The nanobody covered a mostly helical face of a YpoC-like domain-containing protein from Cytobacillus, along with the adjoining loops. Nothing was measured in a lab: the structures were predicted, and each effect was judged from a computed score for the interface.

Target sequence: MNERLKRLQHPFFNNIQDQVGEFVPFYYERKLYQGIASEKPWEESERFIAMILKEWDQLKIRLKSAHQQRNKQEAEQLMVLGVALLVQYVYWLNEKPVSLDEQQIGDGLVHLPFNFADRLQFIMGQPALHLAFIQLIELINEVIKLDAKNRIRKKHSKQ

Starting nanobody: EVQLAESGGGLVEPGGSLRLSCAASGRTSSIVVMGWGRQAPGKQRELVATISSKGSPWYVDSVKGRFTISRDNAKNTVYLQMNSLKPEDTAVYYCNAFTLIGGNGLRSSWGQGTQVTVSS

This is the structural model for those sequences.
């Protein structure tokens, strides 16, 4: 196996199902680590983050329905996709490709929600729990706020 | 604060069984999830099994059907029954608890760990 591809190995993502149809988790990082030329969202993230947020809006509706129906299996499957969206967003906001082979996901990033590692680990260890869905919503909203603050800072730096 | 005390590790042959125990003490009323993680040499720590305060279990795919997590709420104790053990299960196993206090969010606590070795 390519040693660089180990950067995308994580037990939580072993059985990712591409249920959304247009969303393929970690697609660009896989191309990078394979040495295949492709777009690099971490270098020009604004358009790709907009795509993440569009996918999240649709996924959130499906997650609400799965919890209302008490469908734990569907909730777990959808949460794997939701966590992948969160991880992509956080890394691309920090101008880095996703890497999952570190001690903790997000290790070394500057712009993170408070207590990110513990909250993410909680979600990964009980993905079908309603509290985990609430935590994922809150984490994504916190990243949106960090992103907005970062865009204002960058705009002032260009002036 | 929550303190976690693990026991039950040891050396076992492939196909054998072990039962891990973890007792929580201290501010146990804030615990929302308990579980087990493990760390093999040269690898990241991974969650293995968790159980909510209402008894809903979760397992990583590599242990499904072989490991069973259970909880005794009266004793604030969680158990991991490990059957059909494989050499790949060799690791230090850590007890884990997630607490939620007020509006301050989640905090994670880990025990000191207990060694599980599966070899012939």
């Amino acid at each position: 196996m390519n040693e660089r591809l180990k950067r995308l190995q994580h037990p939580f993502f072993n059985n990712i199902q591409d249920q959304v149809g247009e969303f393929v988790p970690f697609y660009y990082e896989r191309k990078l680590y394979q040495g295949i030329a492709s777009e690099k969202p971490w270098e020009e993230s604004e358009r790709f983050i907009a795509m993440i947020l569009k996918e999240w809006d649709q996924l959130k509706i499906r997650l609400k329905s799965a919890h209302q129906q008490r469908n734990k299996q569907e909730a777990e499957q959808l949460m794997v996709l939701g966590v992948a969206l969160l991880v992509q967003y956080v890394y691309w906001l920090n101008e880095k490709p996703v890497s999952l082979d570190e001690q903790q996901i997000g290790d070394g990033l500057v712009h993170l929600p408070f207590n990110f590692a513990d909250r993410l680990q909680f979600i990964m260890g009980q993905p079908a729990l309603h509290l985990a869905f609430i935590q994922l919503i809150e984490l994504i909203n916190e990243v949106i706020k960090l992103d907005a603050k970062n865009r204002i800072r960058k705009k002032h730096s260009k002036q | 604060e929550v303190q976690l005390a693990e026991s039950g590790g040891g050396l076992v042959e492939p196909g054998g069984s072990l039962r891990l125990s973890c007792a929580a003490s201290g501010r146990t009323s804030s615990i929302v999830v308990m579980g087990w993680g493990r760390q093999a040499p040269g690898k990241q720590r991974e969650l293995v099994a968790t159980i909510s305060s209402k008894g809903s279990p979760w397992y990583v795919d590599s242990v499904k059907g072989r490991f069973t997590i259970s909880r005794d709420n009266a004793k604030n104790t969680v158990y991991l029954q490990m059957n059909s053990l494989k050499p790949e299960d060799t690791a230090v196993y850590y007890c884990n608890a997630f607490t939620l206090i007020g509006g301050n969010g989640l905090r994670s606590s880990w025990g000191q760990g207990t060694q599980v070795t599966v070899s012939s």

Residues are numbered sequentially along each chain, not by an antibody scheme. In the starting model, the binder's V32, V33, F98 and L106 surrounded the target's F122. CDR2 lay along target residues G125 to P127 and reached K72, while CDR3 also met N115, D118, R119 and Q135. The framework contacted N15, D101, E102 and Q121 of the target.

Every substitution below was in the binder. Each mutant was made from, and compared with, the reference: the best design up to that point.

## I51Q

I51, in CDR2, only grazed the target's Q126. With glutamine there, the nanobody was predicted to bind worse, and the substitution was dropped.

Q51 stayed just as marginal, and the binder's S52 gained a contact with target L129. These contacts did not explain the loss. Position 51 usually faces into the body of a nanobody, so a polar amide may have supported CDR2 less well.

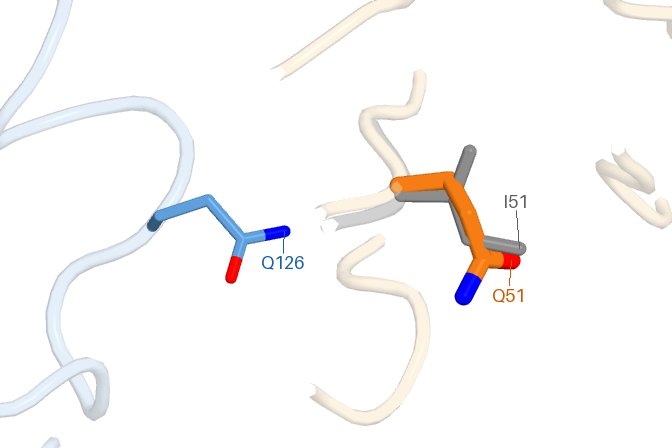
I51Q beside target Q126, with the old side chain in gray, the new one in orange and target residues in blue. Each close-up shows one of several predicted models, with close polar atoms joined by dashes; the description keeps to bonds found in a majority of the models.

## I51E

The same isoleucine, with its faint contact to target Q126, became glutamate. This mutant scored below the reference and was discarded.

E51 found no new partner. Both polar replacements had now cost something without changing this contact, which suggested that the position needed a hydrophobic side chain for the binder's own structure.

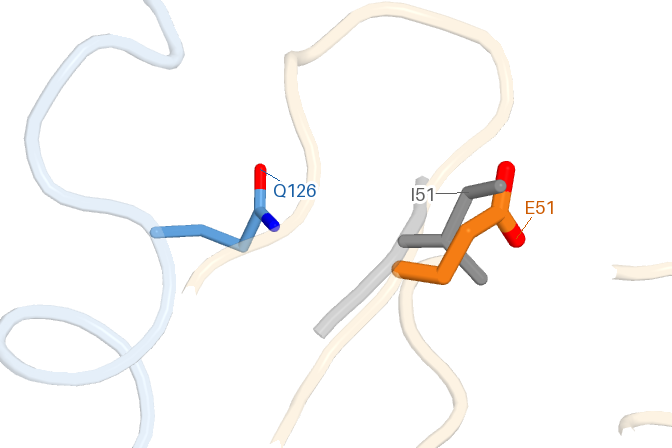
I51E, shown with Q126 of the target.

## S108Y

S108, in CDR3, rested against target D118 and hydrogen-bonded to it through its own backbone. Tyrosine was predicted to impair binding severely and was not kept.

The complex could no longer be modelled with confidence, so no new contacts could be read. A large ring was probably hard to accommodate where the backbone ran so close to the target.

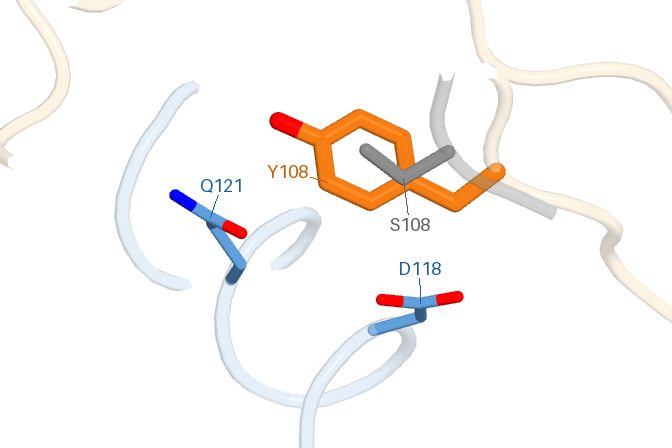
S108Y near the target's D118 and Q121.

## S52E

S52, in CDR2, brushed the target's Q126 and L129. The glutamate mutant was far inferior by the score, and serine stayed.

No reliable binding pose emerged. A longer, charged side chain may have been crowded beside the nonpolar L129, or partly stripped of water there. A light contact evidently did not guarantee room to grow.

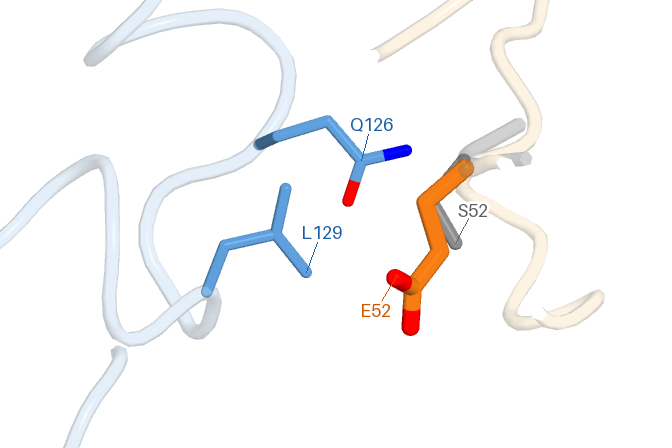
S52E with target residues Q126 and L129.

## L106Y

L106, in CDR3, lay against R119, F122 and Q135 of the target, and its backbone hydrogen-bonded to N115. With tyrosine, the design was predicted to bind much worse, so the starting sequence remained the reference.

The placement of the binder became uncertain. The likeliest reading was that a space suited to an aliphatic side chain could not take a longer, rigid ring with a polar tip.

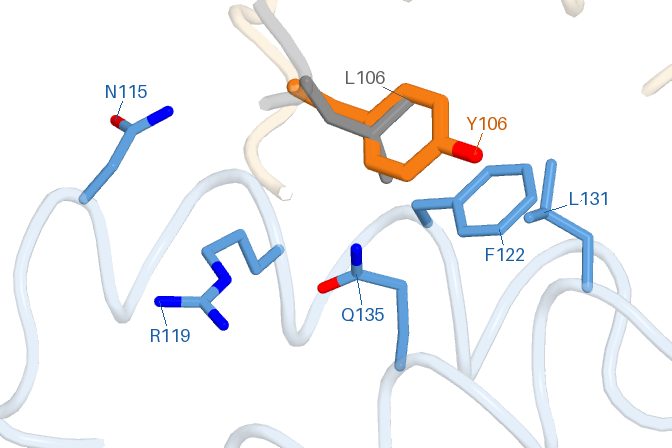
L106Y among target N115, R119, F122, L131 and Q135.

## S56Y

S56, in CDR2, hydrogen-bonded to target K72 and, through its backbone, to Q126. The tyrosine mutant scored above the reference and took its place.

Y56 kept the backbone bond but traded the bond to K72 for packing against that residue. An aromatic ring can lie along the hydrocarbon stem of a lysine, which may have offered an advantage in this background.

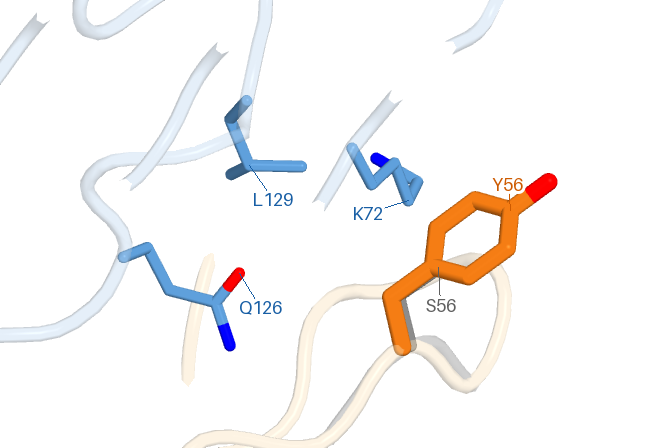
S56Y with the target's K72, Q126 and L129.

## Y56F

Y56 leaned on target K72, with its backbone bonded to Q126. Removing its hydroxyl left the score about level, and tyrosine was retained.

F56 made the same contacts, so the hydroxyl appeared dispensable.

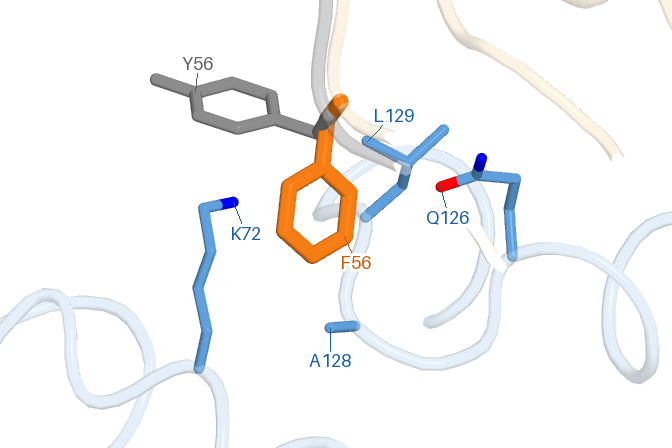
Y56F alongside K72, Q126, A128 and L129 of the target.

## P57V

P57, in CDR2, made only glancing contact with target Q126. The valine mutant was predicted to bind about as well as the reference, which stayed unchanged.

V57 remained peripheral. In CDR3, N104 gained contact with target I134, while S108 lost its backbone bond to D118. These shifts may have offset each other or mattered little, and proline's rigidity did not seem necessary.

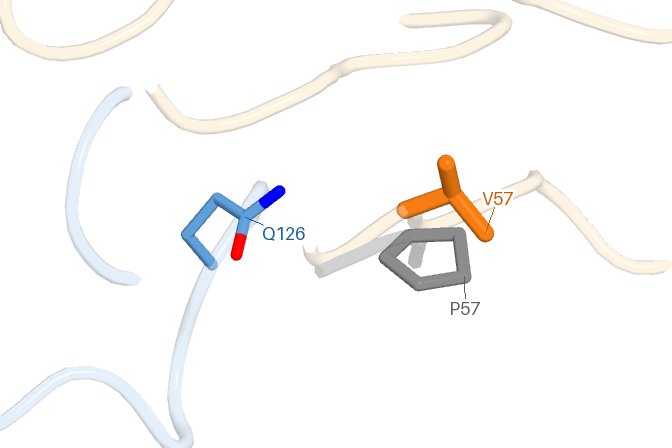
P57V next to target Q126.

## L106I

L106 sat against the target's R119, F122 and Q135, with its backbone bonded to N115. Its isomer isoleucine was predicted to improve binding, and the reference became S56Y/L106I.

I106 had the same partners, so the contacts alone did not account for the gain. Branching closer to the backbone may have fitted the space better or steadied the loop, with no sacrifice of hydrophobic bulk.

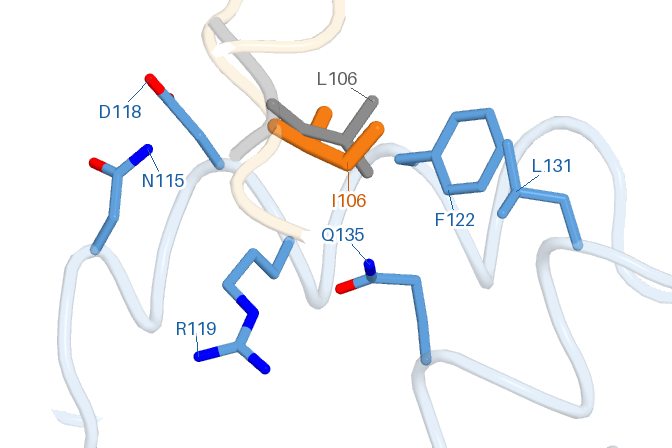
L106I amid target N115, D118, R119, F122, L131 and Q135.

## S52A

S52 lay at the fringe of target Q126 and L129. Alanine scored on a par with it and was not adopted.

A52 kept both faint contacts. Together with S52E, this suggested that being small or uncharged mattered more here than having a hydroxyl.

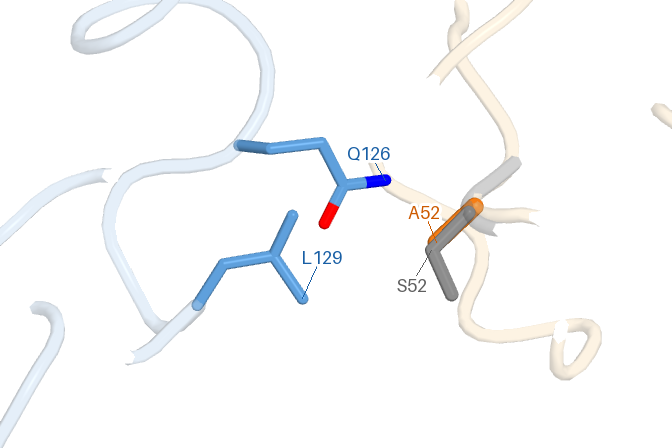
S52A beside the target's Q126 and L129.

## I51V

I51, still only skimming target Q126, was shortened to valine. Predicted binding was essentially unchanged, and isoleucine stayed.

V51 was equally remote from the target. Tolerance of valine, but not of glutamine or glutamate, supported a structural role for a nonpolar side chain.

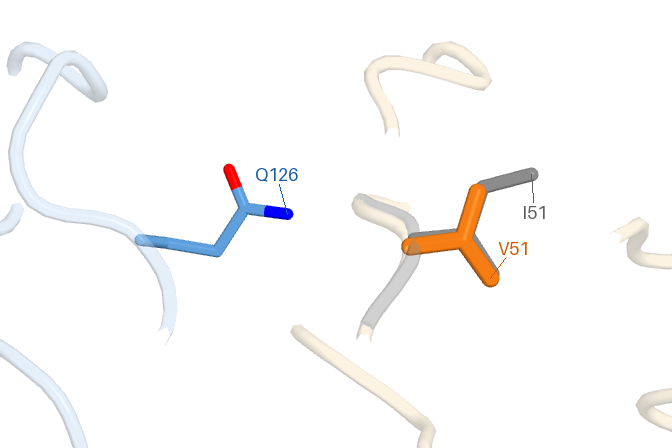
I51V with Q126 of the target.

## I106T

I106 was nestled against target R119, F122 and Q135, and bonded to N115 through its backbone. The threonine mutant scored far below the reference and was rejected.

T106 kept the backbone bond and the contact with F122 but no longer packed against R119 or Q135. Threonine branches like isoleucine but is smaller and polar, so branching alone was apparently not enough. The site seemed to need filling with an aliphatic side chain of about leucine's size.

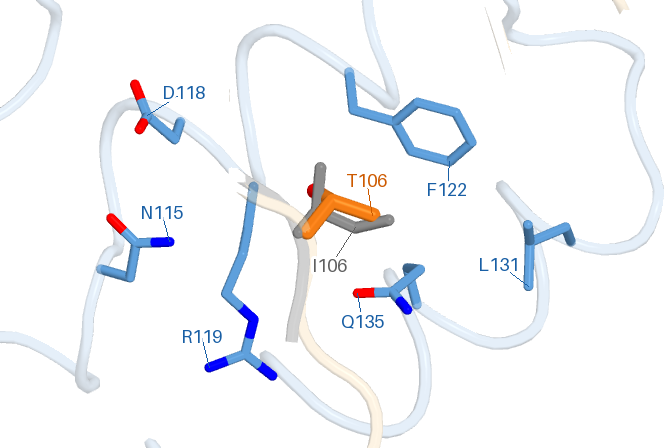
I106T surrounded by target N115, D118, R119, F122, L131 and Q135.

## S108F

S108, lying against target D118 and bonded to it through the backbone, became phenylalanine. The mutant was inferior by the score, and serine was kept.

F108 preserved both interactions and also reached target Q121, but the added contact did not pay off. Both aromatic residues tried here had fared worse than serine, perhaps because a ring crowded the site or shielded the D118 carboxylate from water.

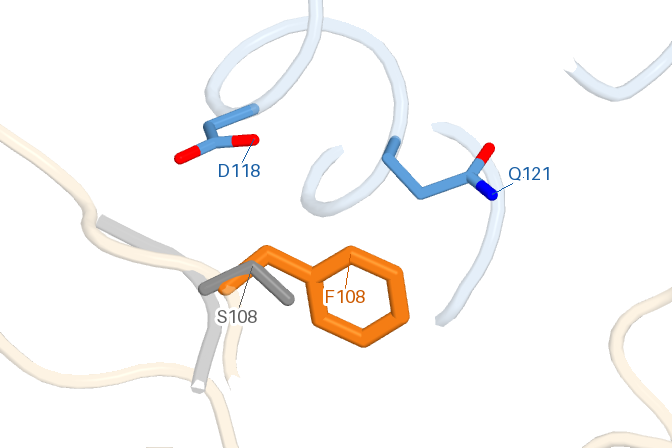
S108F with target D118 and Q121.

## Y56S

In the current reference, Y56 touched the target's K72 and A128, with its backbone bonded to Q126. Reverting to serine made no clear difference to the score, and Y56 was carried forward.

S56 recovered its hydrogen bond to K72 and kept the backbone bond. The earlier advantage of tyrosine was therefore not reproduced with I106 present. It may have depended on the background, and either way of engaging K72 seemed adequate here.

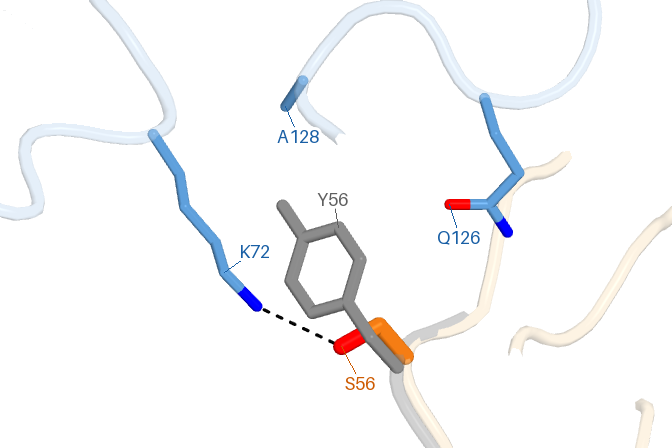
Y56S near K72, Q126 and A128 of the target.

## T50I

T50, in CDR2, sat against target G125 and hydrogen-bonded to both its backbone and Q126. Isoleucine was predicted to impair binding greatly and was discarded.

I50 still touched both residues, but without a hydroxyl it could bond to neither. The binder's W58 also lost contact with target P127, and its Q44 lost the bonds to the backbone of D101 and E102. Such distant losses suggested that T50 helped set the position of the whole nanobody.

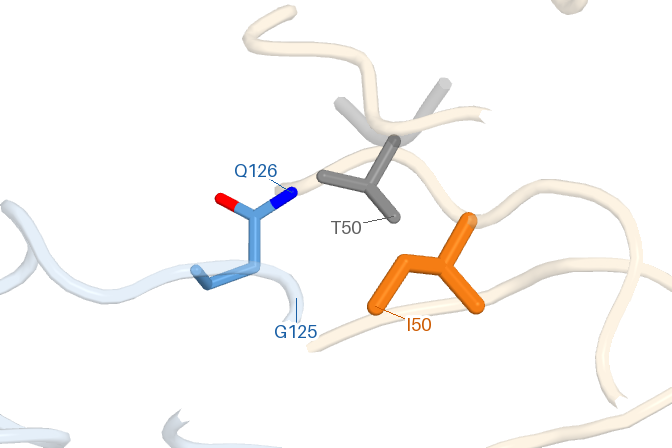
T50I against target G125 and Q126.

## G105D

G105, in CDR3, came only just within reach of target Q135. The aspartate mutant was superior by the score and became the reference.

D105 hydrogen-bonded to target N115, whose amide is a natural partner for a carboxylate. The binder's N104 gained a backbone bond to R119, and I106 exchanged its contact with R119 for one with L131. The gain probably came from the new bonds and the resettled loop, which the loss of a flexible glycine may also have stiffened.

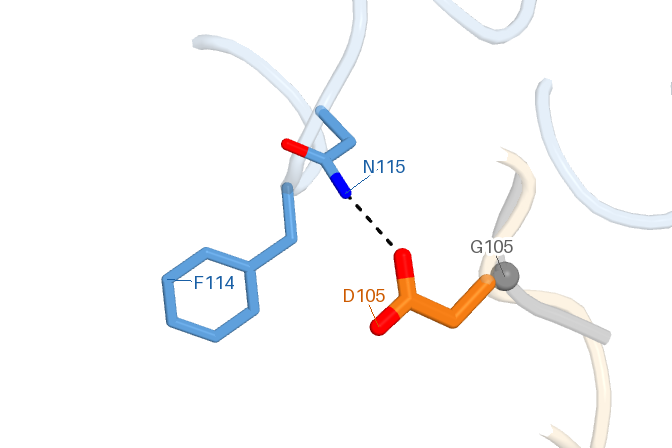
G105D with the target's F114 and N115.

## The resulting design

The best design was S56Y/G105D/L106I. It was predicted to bind far better than the starting nanobody, and its interface was modelled with confidence.

Final sequence: EVQLAESGGGLVEPGGSLRLSCAASGRTSSIVVMGWGRQAPGKQRELVATISSKGYPWYVDSVKGRFTISRDNAKNTVYLQMNSLKPEDTAVYYCNAFTLIGGNDIRSSWGQGTQVTVSS

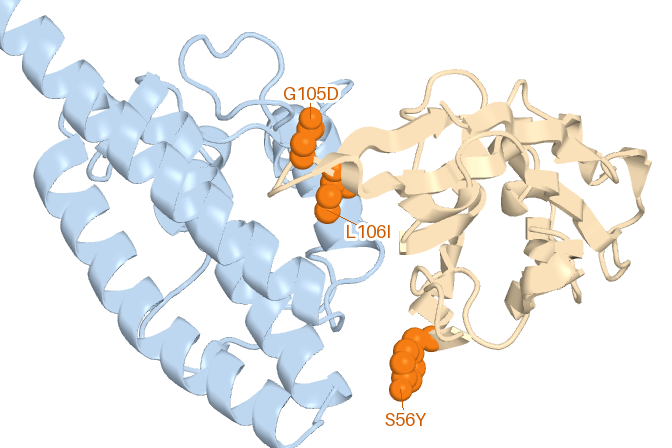
The whole final complex, with the target in pale blue, the binder in pale orange and the side chains that differ from the start as orange spheres.

## What the predictions favored

The modelled interface centred on target F122, enclosed by the binder's V32, V33, F98 and I106. Of these, only position 106 was varied. The predictions favored isoleucine there over leucine, and strongly disfavored tyrosine and threonine.

Polar contacts flanked this core. The predictions favored aspartate at binder position 105 facing target N115, a small serine at 108 against D118, and threonine at 50 bonding to G125 and Q126. Binder residues Q44, L47, W58 and D61 also contacted the target but were never tested.

The rest of CDR2 allowed some choice: isoleucine or valine at 51, serine or alanine at 52, and proline or valine at 57. Position 56 accepted an aromatic ring or serine against target K72, with tyrosine ahead of serine only before L106I. The changes to avoid, by these predictions, were polar residues at 51, a long acidic side chain at 52, aromatic rings at 106 or 108, a small polar residue at 106, and a nonpolar replacement for T50.